User: What is the target?

Advisor: It is a CinA family protein from a Chloroflexota bacterium, possibly just one domain of it. The binder is a 76-residue minibinder.

User: Here are the sequences.

Target: MPEQRELVSLAADLLGVLKHGRRRLAVAESCTGGLVGHLLTEVPGSSDVFVGGAITYDDHLKQQIGVEEKLLEEDGAVSSAVAEAMAAGIRKRSGASLAIGVTGIAGPNGGSEAKPVGLTYVAVADENGVVSEEHIWQADRSTNKQLSAQAALRLALKRVRETSV

Starting binder: LPPGLKSMVVRFDFRPANDDDDDDDGIVVVEIVVVNEDGRELSRELEFEYRGRRGRRRVREEAEREQRELIRRLLQ

Structure prediction before any mutation:
Amino acid sequence: MPEQRELVSLAADLLGVLKHGRRRLAVAESCTGGLVGHLLTEVPGSSDVFVGGAITYDDHLKQQIGVEEKLLEEDGAVSSAVAEAMAAGIRKRSGASLAIGVTGIAGPNGGSEAKPVGLTYVAVADENGVVSEEHIWQADRSTNKQLSAQAALRLALKRVRETSV
Amino acid sequence: LPPGLKSMVVRFDFRPANDDDDDDDGIVVVEIVVVNEDGRELSRELEFEYRGRRGRRRVREEAEREQRELIRRLLQ
């Protein structure tokens, strides 16, 4: 279970690297409900880097940030393809150089045999493409959301460090 | 999550060929990491050329197949 201090420290590390590179960050969140954005804004000076984002909890809102209806119909809202499209879409609409997308099933309900409770996709989009990760958490609703935010921040930090010189 | 597994992660790194269109060609690197309850780990890294949305879907299907095989080997 990630501690709040650990999550804020991750956000600070990410914002620090992005600030050094003069890059901006946007987020598109579903299952995390704004937790990623909250963690980012806990860091003093986050407005230098963090543009903002969208909480696209409903599929209609995902479409408004550029997720195609066909993708939602064929892959479902909780899929790597949709997480990737959320990140790419919010990046394009916000003008940020880096963007995070998160979709998943925090529980305790909403799962199925094919897509169990805890299933989460996190994605990061930049000028070079998009990376995504699939995770299945096995905790309660609140902890699953925290683990999803942690994974999203870790993936973003890894991505920025890989593409930095 | 199958019994005996502690975690599993699948990462897709789509690198489109110099185009900002949503549906293009490119290279994707897939990394699969599975860890059992004892802390033993198996991983696989795959690289594919993909074309368009159908290509992206085929890569995800192949990754799912490889993940199942890795889990089977880890938990045998």

Where is the site?

Advisor: It centers on the target strand from G129 to I136, with which the binder's first strand pairs through backbone hydrogen bonds. Flanking target helices present charged residues, including E74, D75, E84, K158 and R159, and the binder's helix reaches several of the acidic ones. Every structure here, and every gain, loss or tie, is estimated by computation rather than measured.

User: How does the binder variant F12Q+P16M compare with the start?

Advisor: It is level by the score, so the start remains the running best. Q12 keeps the backbone hydrogen bond to target S132 but gives up the ring's packing against target S80. M16 still touches target G129 and adds a backbone bond to target N128, which proline, having no amide hydrogen, could not donate. These changes may offset each other.

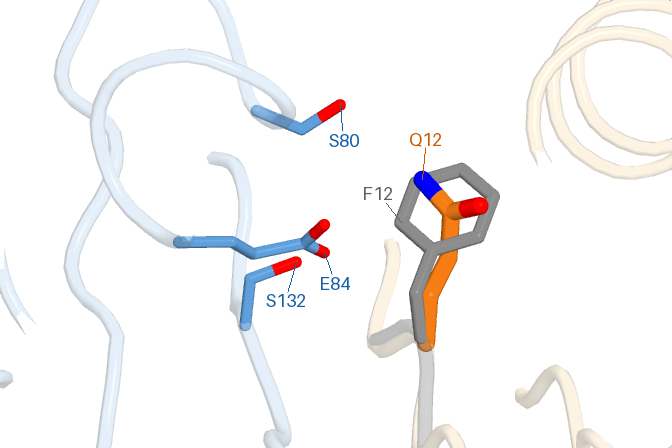
The F12Q edit near target S80, E84 and S132, with the old side chain in gray, the new one in orange and target residues in blue. Here and below, any dashes link polar atoms that lie close in one sampled model; a bond that most other predictions lack is treated as absent in the text.

User: What does F14W do?

Advisor: F14W is computed to be favorable and becomes the running best. Binder F14, on the pairing strand, lies against target E84 and V130 and makes a backbone bond to V130. Tryptophan preserves all of this and adds a hydrogen bond to E84. The likely advantage is its indole NH, which lets one side chain both cover a nonpolar patch and donate to the neighboring carboxylate.

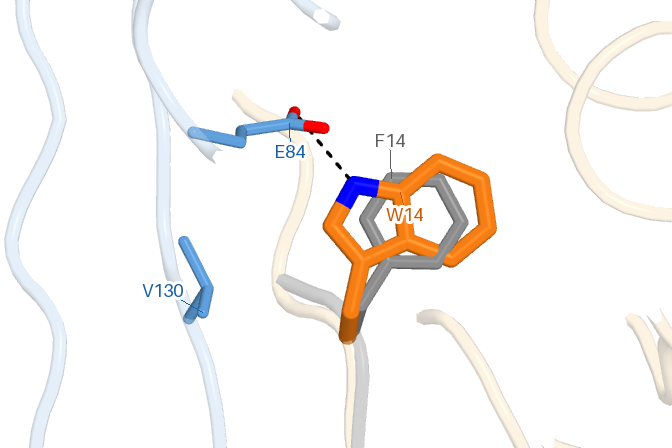
The F14W edit beside target E84 and V130.

User: And R57K, on the binder's helix?

Advisor: The score is about unchanged, and the edit is not kept. Binder R57 forms salt bridges with target E74 and D75, while the shorter lysine finds no stable partner. Those bridges may be worth little, as is common where water competes for charged groups, or keeping a positive charge nearby may be enough.

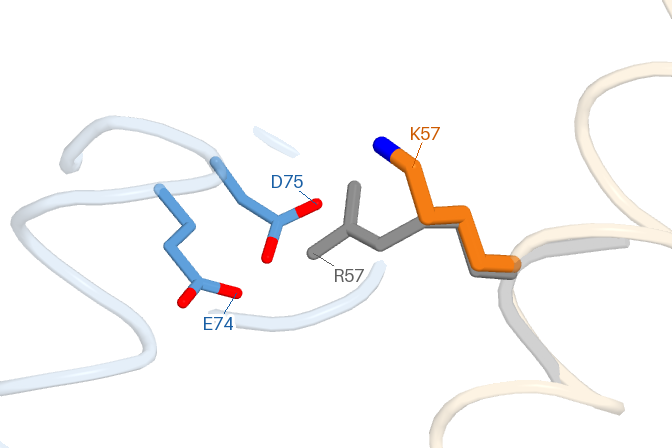
The R57K edit with target E74 and D75.

User: What about R53M, a turn earlier?

Advisor: This variant ties with the running best, so arginine stays. In the running best, binder R53 bridges to target E74 but also sits near the positive target K70. Methionine has neither interaction and only grazes target L71. Removing an attraction and a repulsion together plausibly leaves the balance where it was.

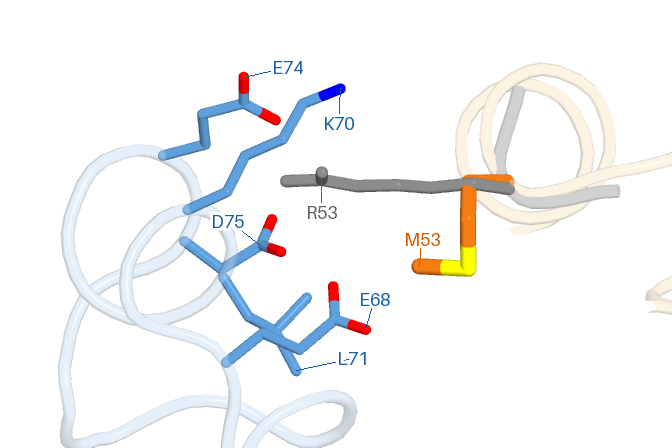
The R53M edit among target E68, K70, L71, E74 and D75.

User: How does V9N+R11V fare?

Advisor: It is inferior by the score and is dropped. Both positions lie on the pairing strand. Binder V9 rests against target E133 and H135, and asparagine trades that packing for hydrogen bonds to H135 and the backbone of target E134. V11 still touches E133, but loses arginine's salt bridge to it, the contact with target V131 and the proximity to the like-charged target K158. The new hydrogen bonds may not repay the lost contacts, and asparagine suits a strand less well than valine. Neither edit can be blamed separately.

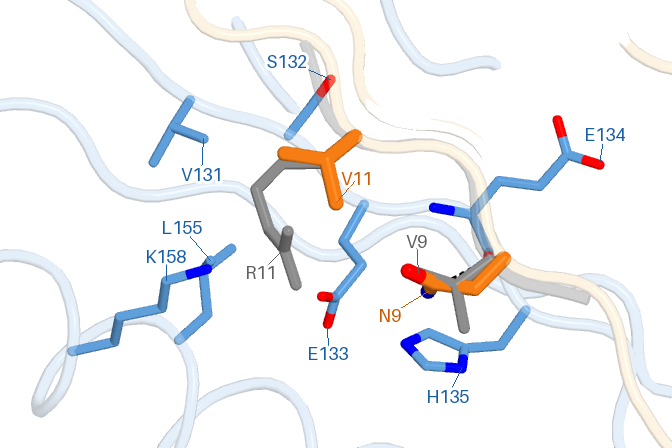
The V9N and R11V edits along target V131 to H135, with L155 and K158 nearby.

User: And M8I+R11T?

Advisor: This pair is computed to be neutral and is not carried forward. Binder M8 packs against target I136, which isoleucine only brushes. T11, like valine before it, touches target E133 without a salt bridge, while binder D13 picks up contact with target V131. The bridge from position 11 therefore seems dispensable. That casts some suspicion on V9N in the previous variant, though it does not settle the matter.

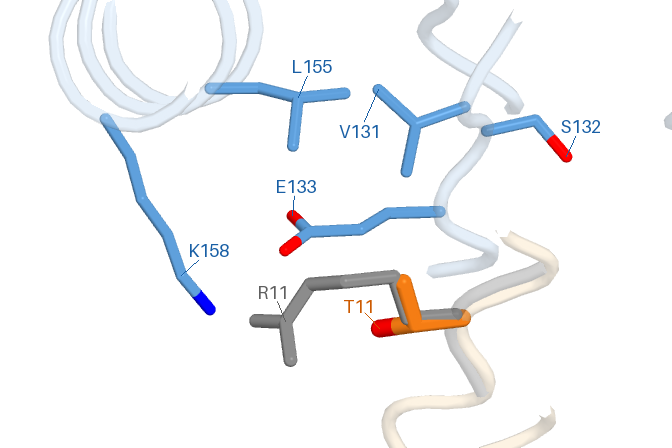
The R11T edit near target V131, S132, E133, L155 and K158.

User: What happens with F12Y?

Advisor: It makes no real difference to the score, so the running best stands. In this background binder F12 contributes only its backbone bond to target S132, and tyrosine does the same, with no target partner for its hydroxyl. A salt bridge appears elsewhere, between binder D21 and target K92, without evident benefit.

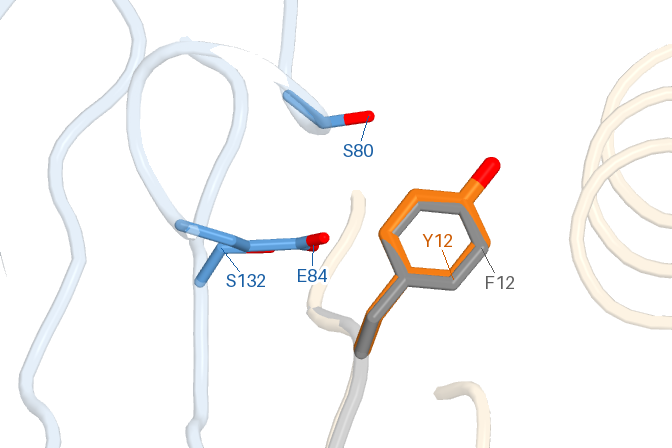
The F12Y edit with target S80, E84 and S132.

User: And R15T?

Advisor: R15T comes out even and is set aside. Arginine and threonine both make only glancing contact with target N128, so this binder side chain probably matters little to the interface. Its neighbors shift somewhat: binder F12 and D13 gain packing, D13 nears the like-charged target E162, and binder P16 loses touch with target G129.

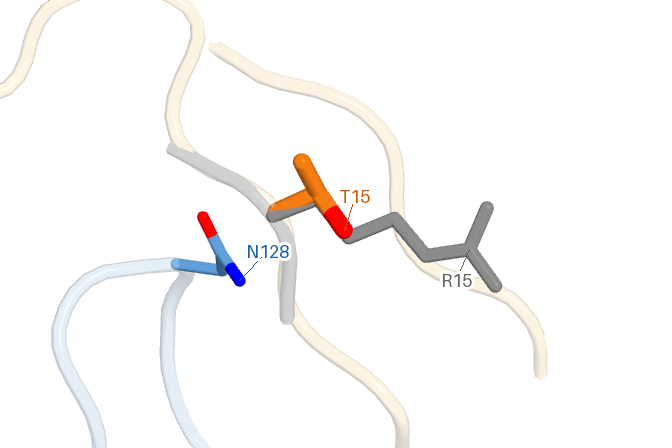
The R15T edit next to target N128.

User: How about F12H+D25S?

Advisor: This variant is superior by the score and takes over as the running best, with F14W retained. The contacts do little to explain it. H12 makes the same backbone bond to target S132, and position 25, on the binder's second strand, has no lasting target contact as either residue. The only addition is binder D13 against target V131, which also appears in variants that bring no gain. Histidine might suit the polar surroundings, or serine might ease charge crowding in the binder's aspartate-rich stretch, but the credit belongs to the pair.

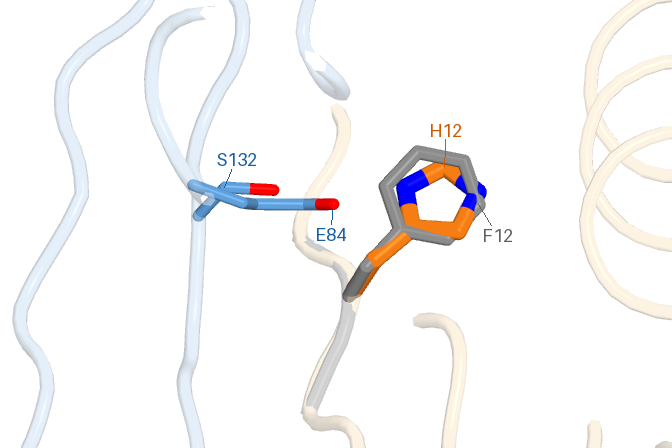
The F12H edit near target E84 and S132.

User: What does Q67K do?

Advisor: The edit is computed to be favorable, and it joins the running best. Binder Q67, on the helix, has no persistent contact with the target, whereas lysine forms a salt bridge with target E134. Binder M8 now packs against E134 too, and binder E64 comes close to it. The lysine probably helps by tying the helix to the target's pairing strand, and it may also buffer the repulsion between those two glutamates.

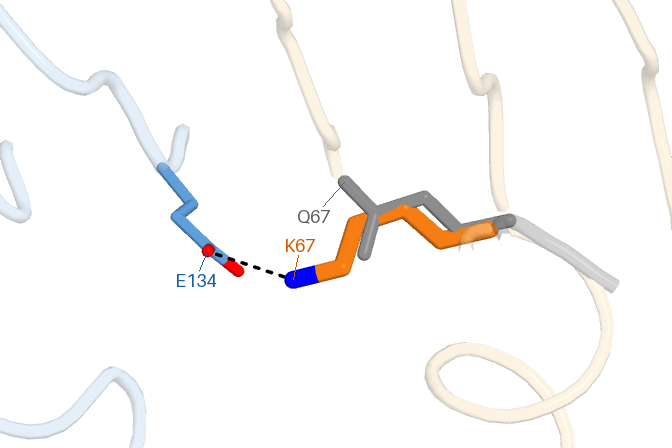
The Q67K edit with target E134.

User: What about R53A?

Advisor: By the score it is on a par with the running best, and it is not adopted. Alanine gives up binder R53's salt bridge to target E74, along with its packing against, and repulsion from, target K70. As with methionine, the tie suggests that arginine gains little overall from this patch of mixed charge.

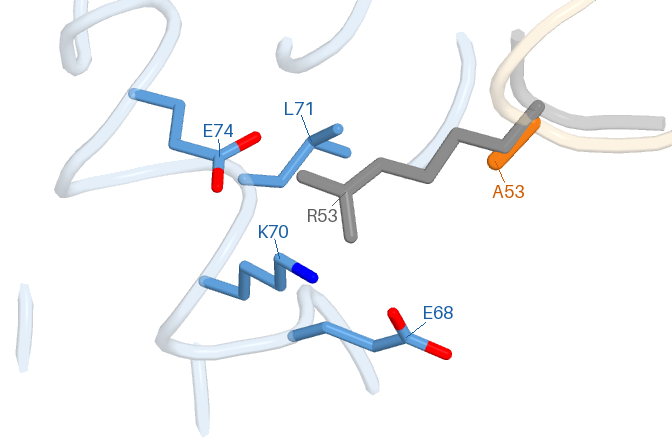
The R53A edit near target E68, K70, L71 and E74.

User: And D13M+R60N?

Advisor: The combination is computed to be unfavorable, so both original residues stay. M13 keeps the packing against target V131 and avoids aspartate's repulsion from target E162, but loses the salt bridge to target R159. On the helix, binder R60 hydrogen-bonds to target S80, lies against target A81 and bridges to target E84, while the short asparagine scarcely reaches S80. Binder R11 and P16 also lose some packing. Removing charge pairs on both sides of the paired strands is a plausible cause, although the share of each edit is unknown.

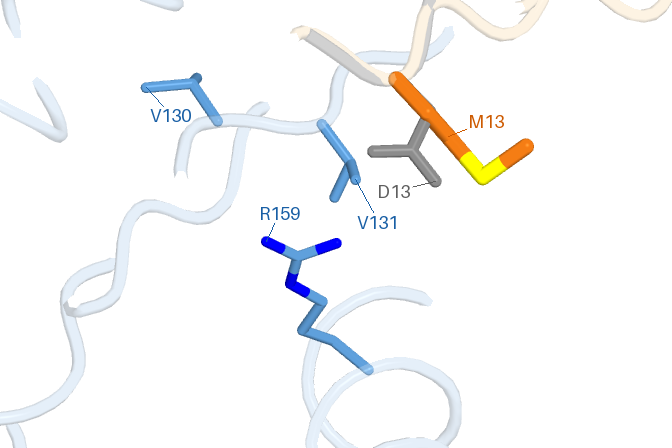
The D13M edit with target V130, V131 and R159.

User: How does L5A compare?

Advisor: L5A is inferior by the score and is discarded. Binder L5, in the loop before the pairing strand, only skims target Q138, and alanine has no regular contact. So small a change at the interface hardly accounts for the result. Leucine may help hold the binder's own loop in place, but that is conjecture.

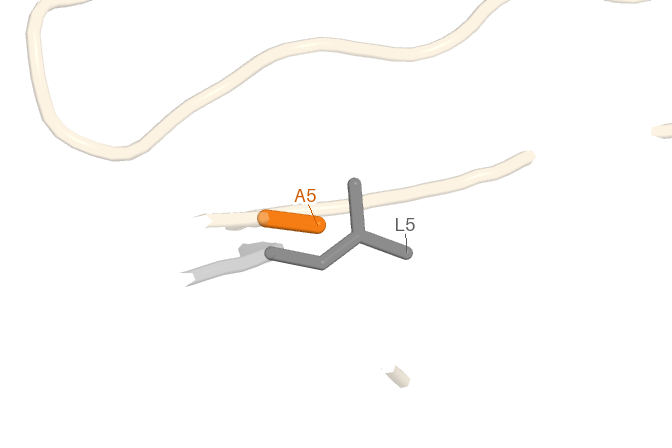
The L5A edit, with no target residue close enough to be drawn.

User: What about L1F?

Advisor: It is computed to be neutral, and leucine remains. At the binder's N-terminus, both side chains lie against target I136 and Q138. The aromatic ring finds no new partner, suggesting that leucine already supplies enough nonpolar surface.

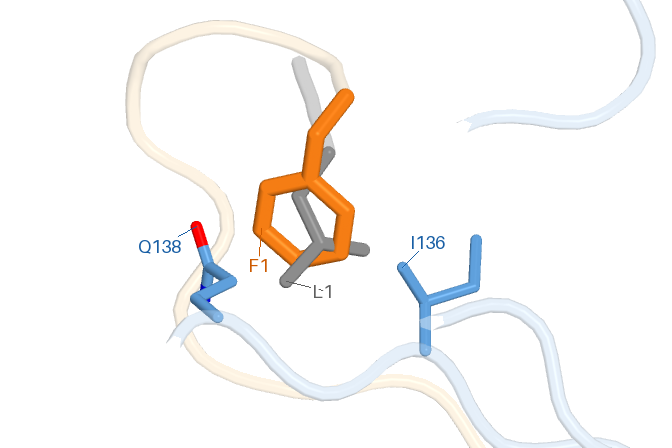
The L1F edit against target I136 and Q138.

User: And R57K on the current running best?

Advisor: The score again holds steady, so arginine is retained. Binder K57 once more loses the bridges to target E74 and D75. The same result in two backgrounds supports the inference that these particular bridges add little.

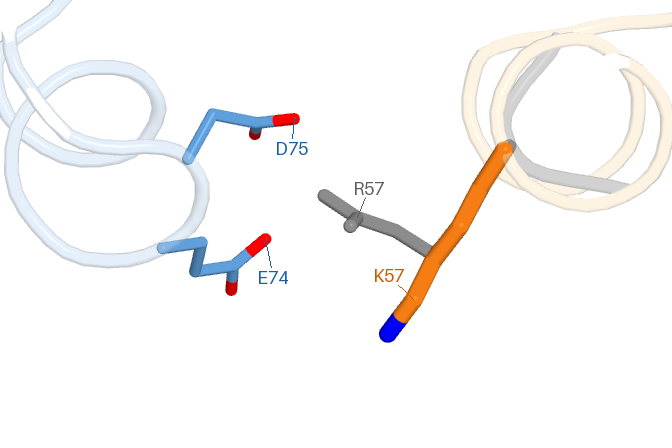
The R57K edit beside target E74 and D75.

User: Which design is best overall?

Advisor: The one carrying F12H+F14W+D25S+Q67K. It is far superior to the start by the score, and its interface is predicted with confidence.

Final binder: LPPGLKSMVVRHDWRPANDDDDDDSGIVVVEIVVVNEDGRELSRELEFEYRGRRGRRRVREEAEREKRELIRRLLQ

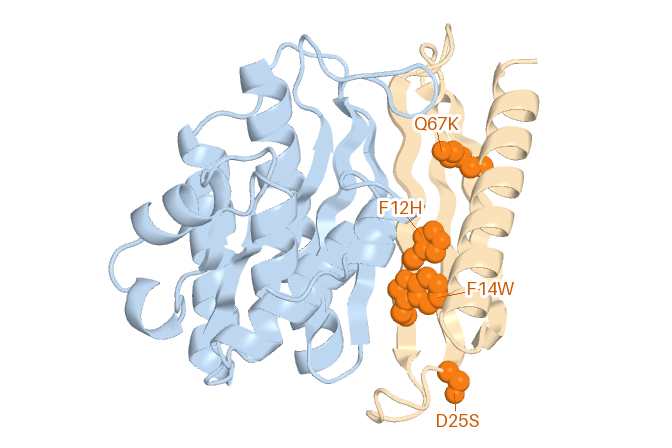
The whole final complex, with the target in pale blue, the binder in pale orange and the side chains that differ from the start as orange spheres.

User: What does this target want from a binder?

Advisor: The predictions favor a paired strand, with binder positions 10, 12 and 14 making backbone bonds to target E134, S132 and V130. The clearest side-chain preferences are for tryptophan at 14, an aromatic that can also donate a hydrogen bond to target E84, and lysine at 67, a positive charge that reaches target E134. Histidine at 12 and serine at 25 are favored as a pair.

The predictions also favor keeping the nonpolar V9 against target E133 and H135, an acid at 13 for target R159, and a long, positive side chain at 60 for target S80 and E84, though that evidence comes from paired edits. Binder positions 1, 8, 11, 15, 53 and 57 appear more tolerant, so not every salt bridge needs preserving. The changes to avoid, by these predictions, are shrinking binder L5, combining a polar residue at 9 with the loss of R11, and stripping the charges from 13 and 60 together.